User: The target is a glutaredoxin family protein from Bacillaceae.
Target sequence: MNIVVYSHSNCIYCNHQKQWMEENNIEFQEKDIKNDQESYMEFLKIKAPGTPFTIIKTKKTEHQIIGFNKEQLTKLLLQPNRMEQ
Starting antibody Fv, HC then LC: VH: DVQLQESGPSLVKPSQTLSLTCSVTGDTKNIFYWSWIRKFPGNRLEYMGFVENDGGTKYNPSLKSRISITRDTSKNQYYLDLNSVTTEDTATYYCANGDLQYWGQGTLVTVSA VL: DIVLTQSPATLSVTPGNSVSLSCRASQSVDILLHWYQQKSHESPRLLIKYIAGLESGIPSRFSGSGSGTDFTLSINSVETEDFGMYFCQQDVNGQVTFGGGTKLEIK

This is the structural model for those sequences.
């Protein structure tokens, strides 16, 4: 399972999501669109609607989460049936 | 998609409270805060503030003593109250989602004796 | 407050020509600069987000550029439907401000 979060330091909800993920021992790759030009260009290319923008890739599926959607992130990342991810 | 619609009085007298409602329809699961914006005569836009889904607020400092933004999740509505209005509060008032992608159609409020 | 200064205040153009609209910030807004169009009797419409990100459904003749404090909205080959007001907007630390607007009108 691969988790990528597009974020920047001036994004309040990005900071809340990263803190929530760390508190729940969820490993993720941060792509800082402010300080990393490659991440910024990726963010535009994928037409992300805003930040935070989270992509969760499994062997079978890809999920794109817009904003700090705690309910959806909990369902995808903290539910017992994610073993196949 | 999300649709927003402002409602409230079109005429308010000086010193009264301006009260507006924003009614929201559609899929709001990815929308976490809700904003009020106003446009003055002469095309100047002013961001007024927002309310989060949990009730947290942030207001434009120029309005901080007069503004209140609240919500009722059971009705999919949020509200603007602006106290002690003057003729300088005459504007078209918009509600929008927090990232300002979805806007209501706007409602003109005139403050006049 | 971060002040956004737009210039020119009014821009007259014959359809088919290209234009550039300027937005200057009083301090750096990094990538947090967005552009809106507002036609008469309509609500603002998001065109460009994060300097250069074209919003879904917006024609490709619109583009954004710039960095830090100096930003440009470009319209290649202006069409009659493009006339109206254009605003820049920043949201550093959630403290939203708008520019004063540029009116794009037919020459």
């Amino acid at each position: 399972m691969n988790i990528v979060v597009y974020s920047h330091s001036n994004c309040i909800y990005c900071n809340h999501q990263k803190q929530w993920m760390e508190e729940n021992n969820i490993e993720f790759q941060e792509k800082d669109i402010k300080n990393d030009q490659e991440s910024y260009m990726e963010f535009l290319k994928i037409k992300a609607p805003g930040t935070p923008f989270t992509i969760i890739k499994t062997k079978k599926t890809e999920h794109q989460i817009i904003g700090f959607n705690k309910e959806q992130l909990t369902k995808l990342l903290l539910q017992p049936n994610r073993m196949e991810q | 998609d999300v649709q927003l619609q402002e409602s409230g009085p079109s005429l308010v007298k000086p010193s009264q409270t301006l009260s507006l409602t924003c009614s929201v329809t559609g899929d709001t699961k990815n929308i976490f805060y809700w904003s009020w914006i106003r446009k003055f005569p002469g095309n100047r836009l002013e961001y007024m503030g927002f309310v989060e889904n949990d009730g947290g607020t942030k207001y434009n400092p120029s309005l901080k003593s007069r503004i209140s933004i609240t919500r009722d999740t059971s009705k999919n509505q949020y509200y603007l109250d602006l106290n002690s209005v003057t003729t300088e509060d005459t504007a078209t008032y918009y509600c929008a989602n927090g990232d300002l992608q979805y806007w209501g159609q706007g409602t003109l409020v005139t403050v006049s004796a | 407050d971060i002040v956004l200064t737009q210039s020119p205040a009014t821009l007259s153009v014959t359809p088919g020509n290209s234009v550039s609209l300027s937005c200057r910030a009083s301090q750096s807004v990094d990538i947090l600069l967005h552009w809106y169009q507002q036609k008469s009797h309509e609500s603002p419409r998001l065109l460009i987000k994060y300097i250069a990100g074209l919003e879904s459904g917006i024609p490709s003749r619109f583009s954004g550029s710039g960095s830090g404090t100096d930003f440009t909205l470009s319209i290649n080959s202006v069409e009659t439907e493009d006339f109206g007001m254009y605003f820049c907007q920043q949201d550093v630390n959630g403290q939203v401000t708008f520019g004063g607007g540029t009116k794009l009108e037919i020459k």
All structures and binding effects discussed here are computed, not measured, and may be mistaken.

Trial 1 is LC A52L, in CDR-L2. What does it do?

Expert: Numbering runs sequentially along each chain as shown. In the starting design, LC Ala52 only grazes the target's Tyr40 and Leu44. The change leaves predicted affinity about level, so the start remains the running best. The modelled Leu52 does pack against both target residues, but this extra greasy contact brings no expected gain.

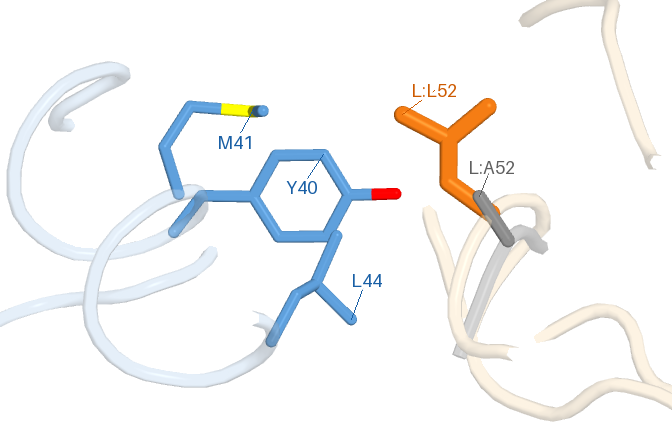
Close-up of LC A52L, with the old side chain in gray, the new one in orange and the target's Tyr40, Met41 and Leu44 in blue. In every panel, a dashed line is a polar contact in that particular model; some don't hold up in repeat predictions, and the text doesn't count them.

User: Trial 2 moves to the heavy chain: HC F32H, in CDR-H1. What was Phe32 doing, and does His serve as well?

Expert: HC Phe32 lies against the target's Gly67, Phe68 and Asn69. Swapping it for His makes no real difference to predicted affinity, and the change is not kept. His32 holds on to Gly67 only, while its side chain hydrogen-bonds to the backbone of Ile66. Perhaps the polar contact roughly repays the lost packing.

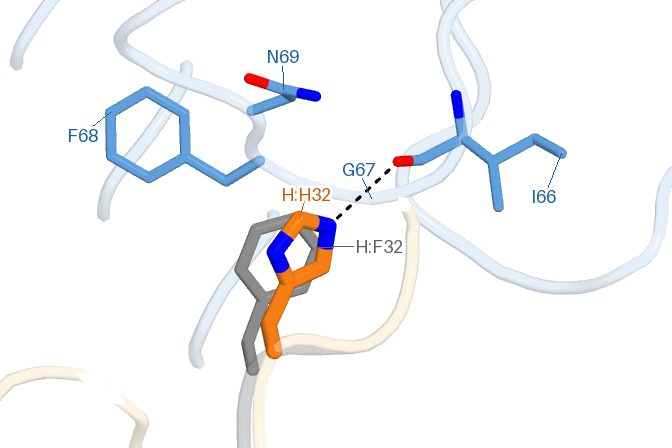
Close-up of HC F32H beside the target's Ile66, Gly67, Phe68 and Asn69.

User: Trial 3 pairs HC F32I with LC G53R, which is in CDR-L2. How does the pair fare?

Expert: Before the changes, HC Phe32 has its packing on Gly67, Phe68 and Asn69, and LC Gly53 makes slight contact with the target's Leu44. Together, the two changes give an expected weaker binder, so the running best stands. Neither Ile32 nor Arg53 settles into a position the model is sure of. The contacts therefore don't explain the drop, and the pair can't show which change is responsible.

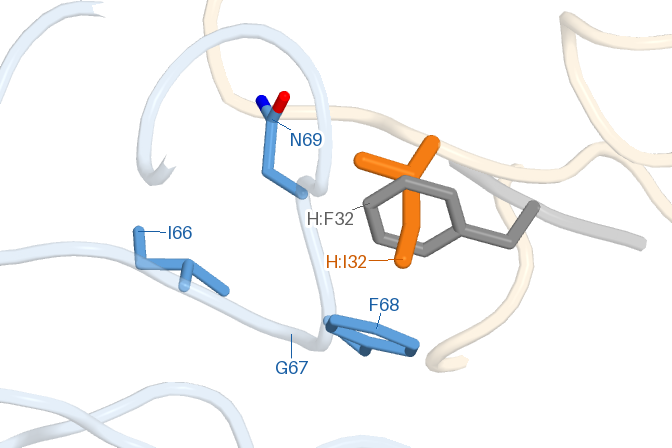
Close-up of HC F32I, one of the two changes, beside the target's Ile66, Gly67, Phe68 and Asn69.

User: Trial 4 is LC I31D, in CDR-L1. Does an acid work there?

Expert: LC Ile31 packs on the target's Ile33 and Tyr40. With Asp in its place, predicted affinity is lower, and the change is dropped. Asp31 has no reliably modelled position. A likely reason is polarity: a short, charged side chain is a poor substitute for a greasy one against Ile33 and Tyr40, even with the target's Lys34 nearby.

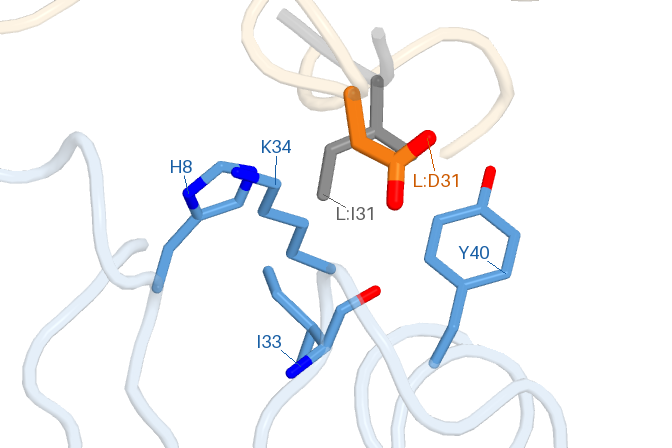
Close-up of LC I31D beside the target's His8, Ile33, Lys34 and Tyr40.

User: Trial 5 is LC I51M, in CDR-L2. Both side chains are greasy, so what differs?

Expert: LC Ile51 has only marginal contact with the target's Tyr40. Met51 is expected to be a stronger binder and becomes part of the running best. It packs properly on Tyr40, and the backbone of neighboring LC Ala52 gains a hydrogen bond to the same target residue. Met's longer, flexible side chain probably reaches the aromatic ring more easily than Ile's.

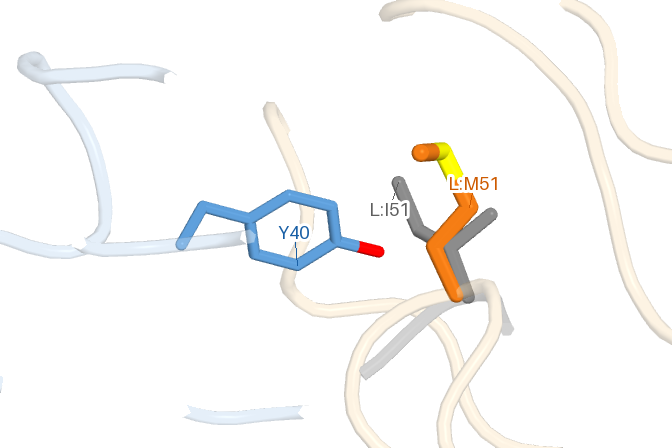
Close-up of LC I51M beside the target's Tyr40.

User: Trial 6 brings back LC A52L, now with Met51 beside it. Is the result the same as in trial 1?

Expert: Ala52 now has more to lose, since its backbone hydrogen-bonds to the target's Tyr40. This time predicted affinity is much lower, and Ala52 stays. Leu52 finds no dependable position in the model. The same change was neutral next to Ile51, so its effect depends on the surroundings; two bulky neighbors may crowd each other near Tyr40.

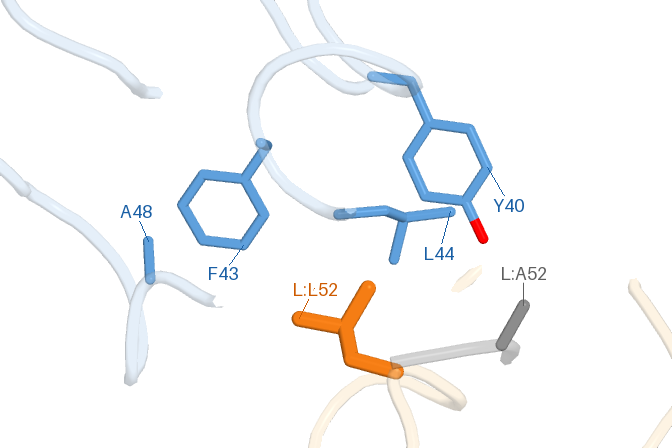
Close-up of LC A52L, made alongside Met51, beside the target's Tyr40, Phe43, Leu44 and Ala48.

User: Trial 7 combines HC F32I with LC L32N, in CDR-L1. What happens to the two contact patches?

Expert: HC Phe32 packs on Gly67, Phe68 and Asn69, and LC Leu32 on the target's His8 and Asn10. The double change comes out about even in predicted affinity and is not carried forward. HC Ile32 keeps all three of its predecessor's contacts, while the side chain of LC Asn32 trades packing for a hydrogen bond to His8. Elsewhere, the backbone of LC Leu54 gains a hydrogen bond to the target's Lys47, but LC Tyr50 loses its packing on Ile33. These gains and losses may simply offset one another.

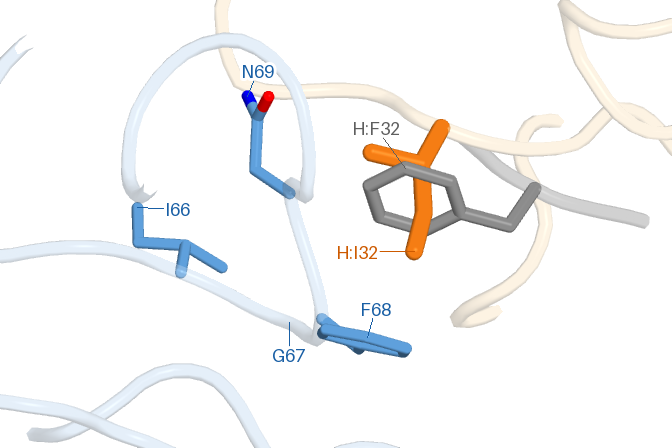
Close-up of HC F32I, one of the two changes, beside the target's Ile66, Gly67, Phe68 and Asn69.

User: Trial 8 has two heavy-chain changes, F32V in CDR-H1 and F50L in CDR-H2. Both replace an aromatic with something smaller. What follows?

Expert: HC Phe32 makes its usual contacts with Gly67, Phe68 and Asn69, whereas HC Phe50 has no steady contact with the target. The pair is expected to be a far stronger binder, and both changes join the running best. Oddly, Val32 packs on Asn69 alone, and Leu50 merely brushes Tyr13. The gains lie around them: backbone hydrogen bonds from HC Lys29 to Asn69 and from LC Leu54 to Lys47, plus packing of LC Asn93 on Asn10, at the cost of LC Leu32's contact with Asn10. Smaller side chains may let the loops settle closer, but credit can't be divided between the two changes.

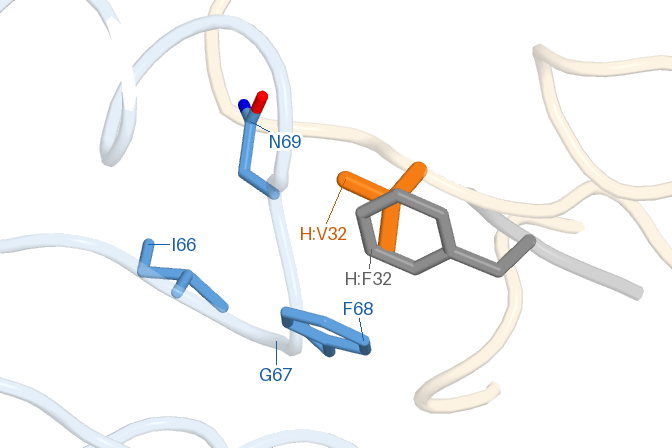
Close-up of HC F32V, one of the two changes, beside the target's Ile66, Gly67, Phe68 and Asn69.

User: Trial 9 is LC L32S, in CDR-L1. Is that greasy side chain needed?

Expert: By now LC Leu32 packs only on the target's His8. Replacing it with Ser barely shifts predicted affinity, and Leu32 is retained. Ser32 hardly reaches His8, and LC Tyr50 loses its packing on Ile33. That so little changes suggests Leu32 contributes modestly here.

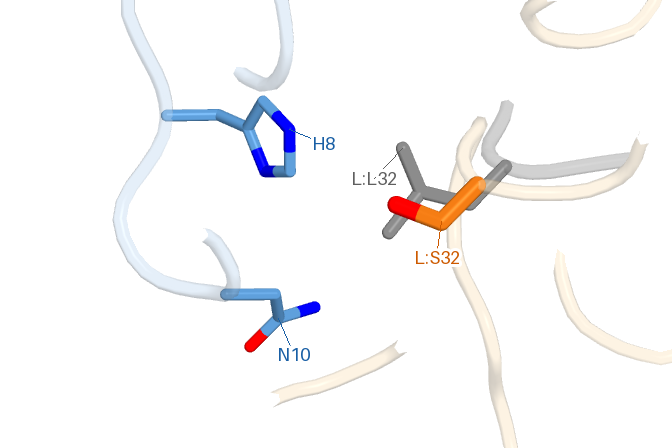
Close-up of LC L32S beside the target's His8 and Asn10.

User: Trial 10 is LC G94N, in CDR-L3. What can a side chain add where there was none?

Expert: LC Gly94 has no more than a light touch on the target's Asn10. With Asn94, predicted affinity is higher, and the change is carried forward. The new side chain hydrogen-bonds to the backbone of Ile12 and packs on Ile12 and Tyr13, though neighboring LC Asn93 gives up its packing on Asn10. The likely benefit is a polar group able to satisfy the target's exposed backbone.

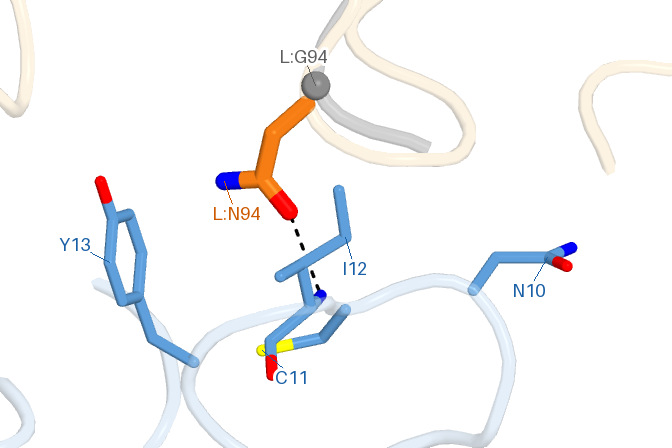
Close-up of LC G94N beside the target's Asn10, Cys11, Ile12 and Tyr13.

User: Trial 11 is LC D30E, in CDR-L1. The charge stays, but the side chain gets longer. Does that matter?

Expert: LC Asp30 hydrogen-bonds to the target's Asn10 and packs on Lys34. Glu30 is predicted to bind about equally well, so Asp30 remains. It still packs on Lys34 but loses the bond to Asn10. Keeping a negative charge near the positive Lys34 may be what holds the result level.

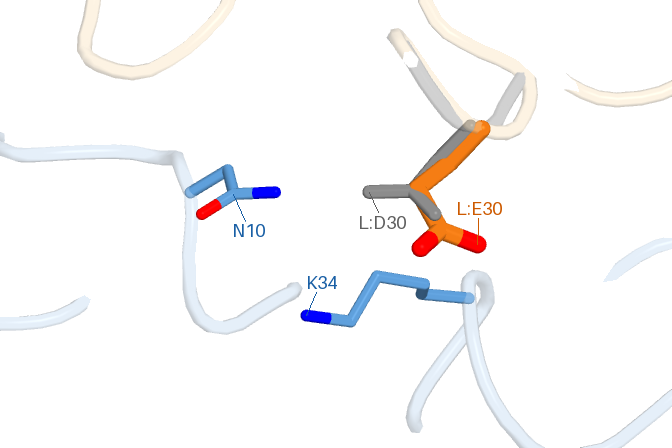
Close-up of LC D30E beside the target's Asn10 and Lys34.

User: Trial 12 combines LC L32A with LC N94G, which restores the original Gly. What is lost?

Expert: LC Leu32 packs on His8, while LC Asn94 has its side-chain hydrogen bond to the backbone of Ile12 and its packing on Ile12 and Tyr13. The double change is expected to be a weaker binder and is rejected. Ala32 and Gly94 keep only faint contact, with His8 and Ile12 respectively. Losing Asn94 is a plausible main cause, since gaining it helped in trial 10 and trimming Leu32 to Ser cost little, but Ala32 was not tried alone.

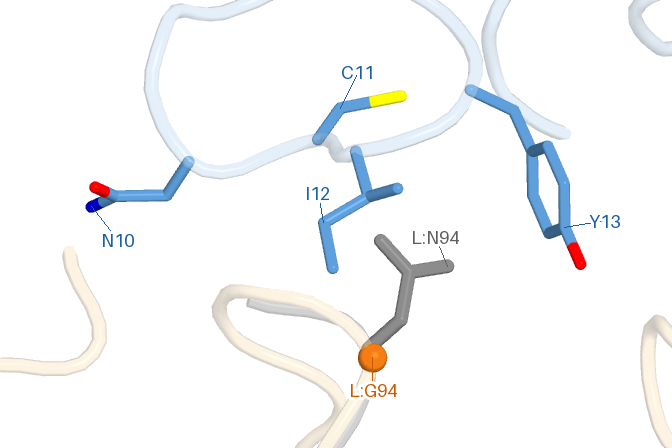
Close-up of LC N94G, one of the two changes, beside the target's Asn10, Cys11, Ile12 and Tyr13.

User: Trial 13 joins HC D99N, in CDR-H3, with LC V96I, in CDR-L3. What does each residue do?

Expert: HC Asp99 lies at the edge of contact with the target's Pro49, Gly50 and Ile66, and LC Val96 has no steady target contact. Predicted affinity is higher with the pair, and both changes enter the running best. The side chain of Asn99 now hydrogen-bonds to the backbone of Pro49, while LC Lys49 loses its packing there. Ile96 still makes no steady contact. Asn99's new bond is the visible candidate for the gain, though a contribution from Ile96 can't be excluded.

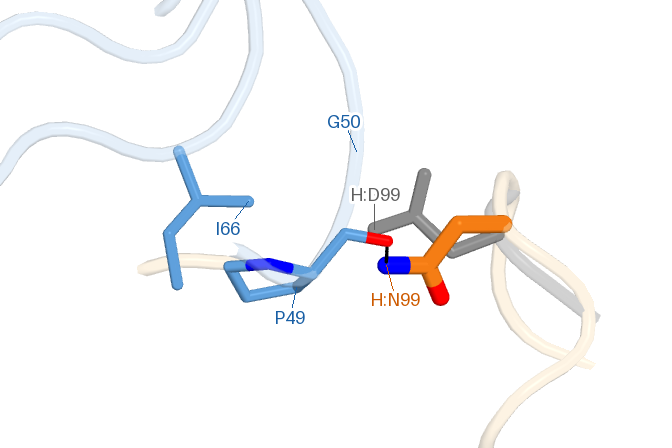
Close-up of HC D99N, one of the two changes, beside the target's Pro49, Gly50 and Ile66.

User: Trial 14 is HC Y33T, in CDR-H1. Can a small side chain stand in for that aromatic?

Expert: HC Tyr33 packs on the target's Tyr13. Thr33 does too, and predicted affinity hardly moves; the running best keeps Tyr33. The model also loses the hydrogen bond from HC Asn99 to the backbone of Pro49, yet without a clear penalty. It seems that an aromatic ring is not essential at this position.

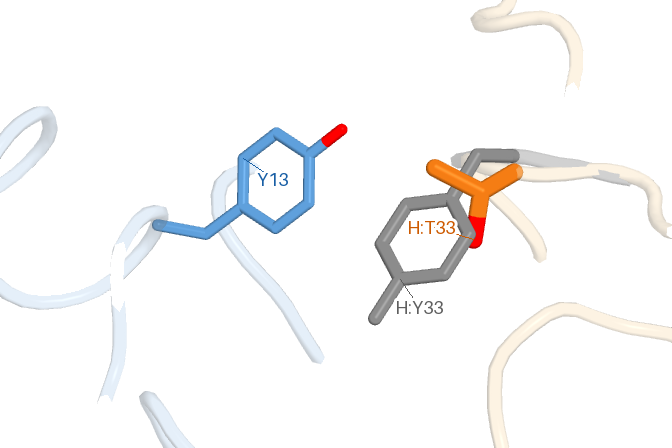
Close-up of HC Y33T beside the target's Tyr13.

User: Trial 15 is HC V32F, which puts the original Phe back while Leu50 stays. What does that show?

Expert: HC Val32 packs on Asn69. Phe32 is expected to be a weaker binder, so Val32 stays. The ring touches more of the target, packing on both Phe68 and Asn69, so the listed contacts don't account for the drop. At least in this context, the result favors Val at position 32 on its own account.

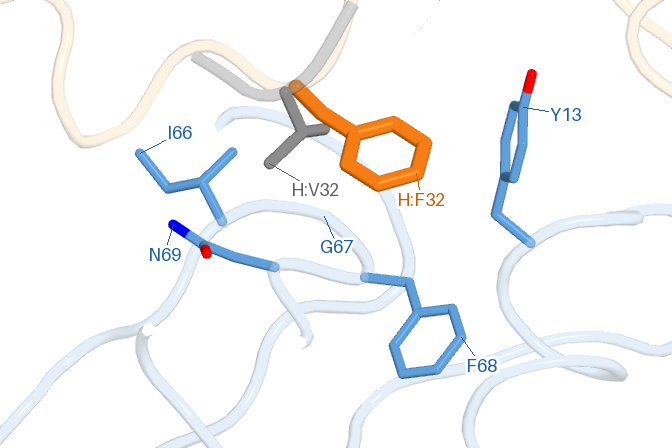
Close-up of HC V32F beside the target's Tyr13, Ile66, Gly67, Phe68 and Asn69.

User: Trial 16 is LC G53L, in CDR-L2. Could a greasy side chain improve on Gly?

Expert: LC Gly53 barely meets the target's Leu44. With Leu53, predicted affinity is far lower, and Gly53 is kept. This happens despite new packing on Phe43, Leu44 and Lys47 and a new side-chain hydrogen bond from LC Lys49 to the backbone of Pro49. What disappears is the backbone hydrogen bond from LC Leu54 to Lys47. The added bulk may push the loop out of a favorable position.

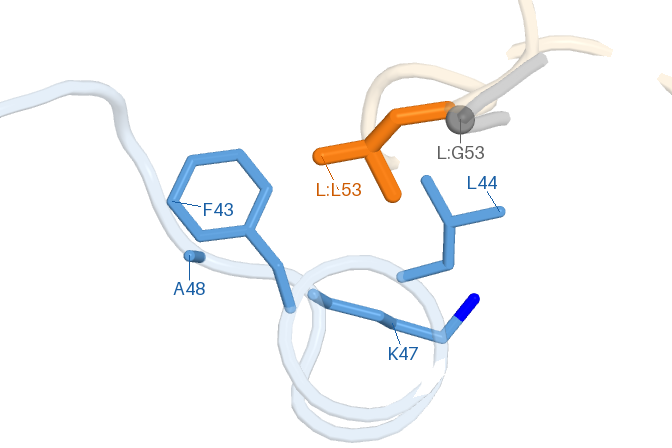
Close-up of LC G53L beside the target's Phe43, Leu44, Lys47 and Ala48.

User: Which design comes out best overall?

Expert: The one carrying HC F32V, F50L and D99N with LC I51M, G94N and V96I. It is expected to be a far stronger binder than the start.
Best design, HC then LC: VH: DVQLQESGPSLVKPSQTLSLTCSVTGDTKNIVYWSWIRKFPGNRLEYMGLVENDGGTKYNPSLKSRISITRDTSKNQYYLDLNSVTTEDTATYYCANGNLQYWGQGTLVTVSA VL: DIVLTQSPATLSVTPGNSVSLSCRASQSVDILLHWYQQKSHESPRLLIKYMAGLESGIPSRFSGSGSGTDFTLSINSVETEDFGMYFCQQDVNNQITFGGGTKLEIK

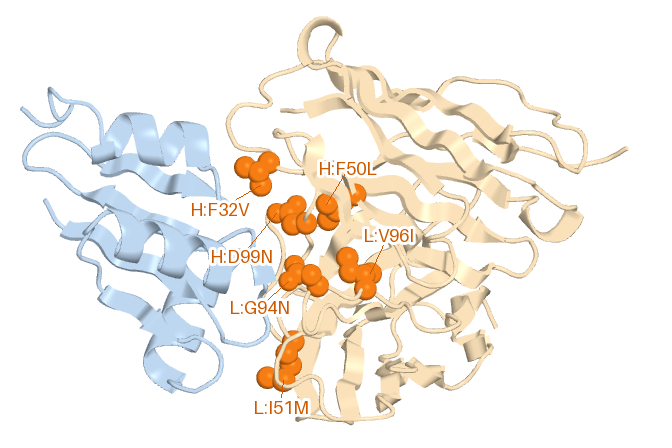
The whole final complex, with the target in pale blue, the binder in pale orange and the side chains that differ from the start as orange spheres.

User: What does this target want from a binder?

Expert: The predictions favor a light chain that covers the target's Tyr40 with greasy side chains. LC Ile31 packs on Ile33 and Tyr40, and Asp fares worse there. LC Met51 beats Ile against Tyr40. LC Tyr50 touches several target residues in this area, but no trial tests it.

Next to Met51, small residues are favored. LC Ala52 should stay small, since Leu is harmful there once Met51 is present. LC Gly53 is best left alone: Leu is strongly disfavored, and Arg did poorly too, though alongside another change. New contacts at these positions don't guarantee stronger predicted binding.

Polar side chains suit places where the target's backbone is within reach. LC Asn94 does this at Ile12, and HC Asn99 appears to do so at Pro49, although its gain came together with LC V96I. Near Lys34, an acid at LC position 30 fits, with Asp and Glu about equal.

On the heavy chain, Val is favored over Phe at position 32 in the improved design. The large gain when Val32 arrived was shared with F50L, so Leu50's part remains open. HC Glu52 hydrogen-bonds to Tyr13 but is untested.

Some positions are forgiving. HC position 33 accepts Tyr or Thr against Tyr13, and LC Leu32 can become Ser at little predicted cost. The main things to avoid are an acid at LC position 31, bulk at LC positions 52 and 53 beside Met51, and judging a change by its contact area alone.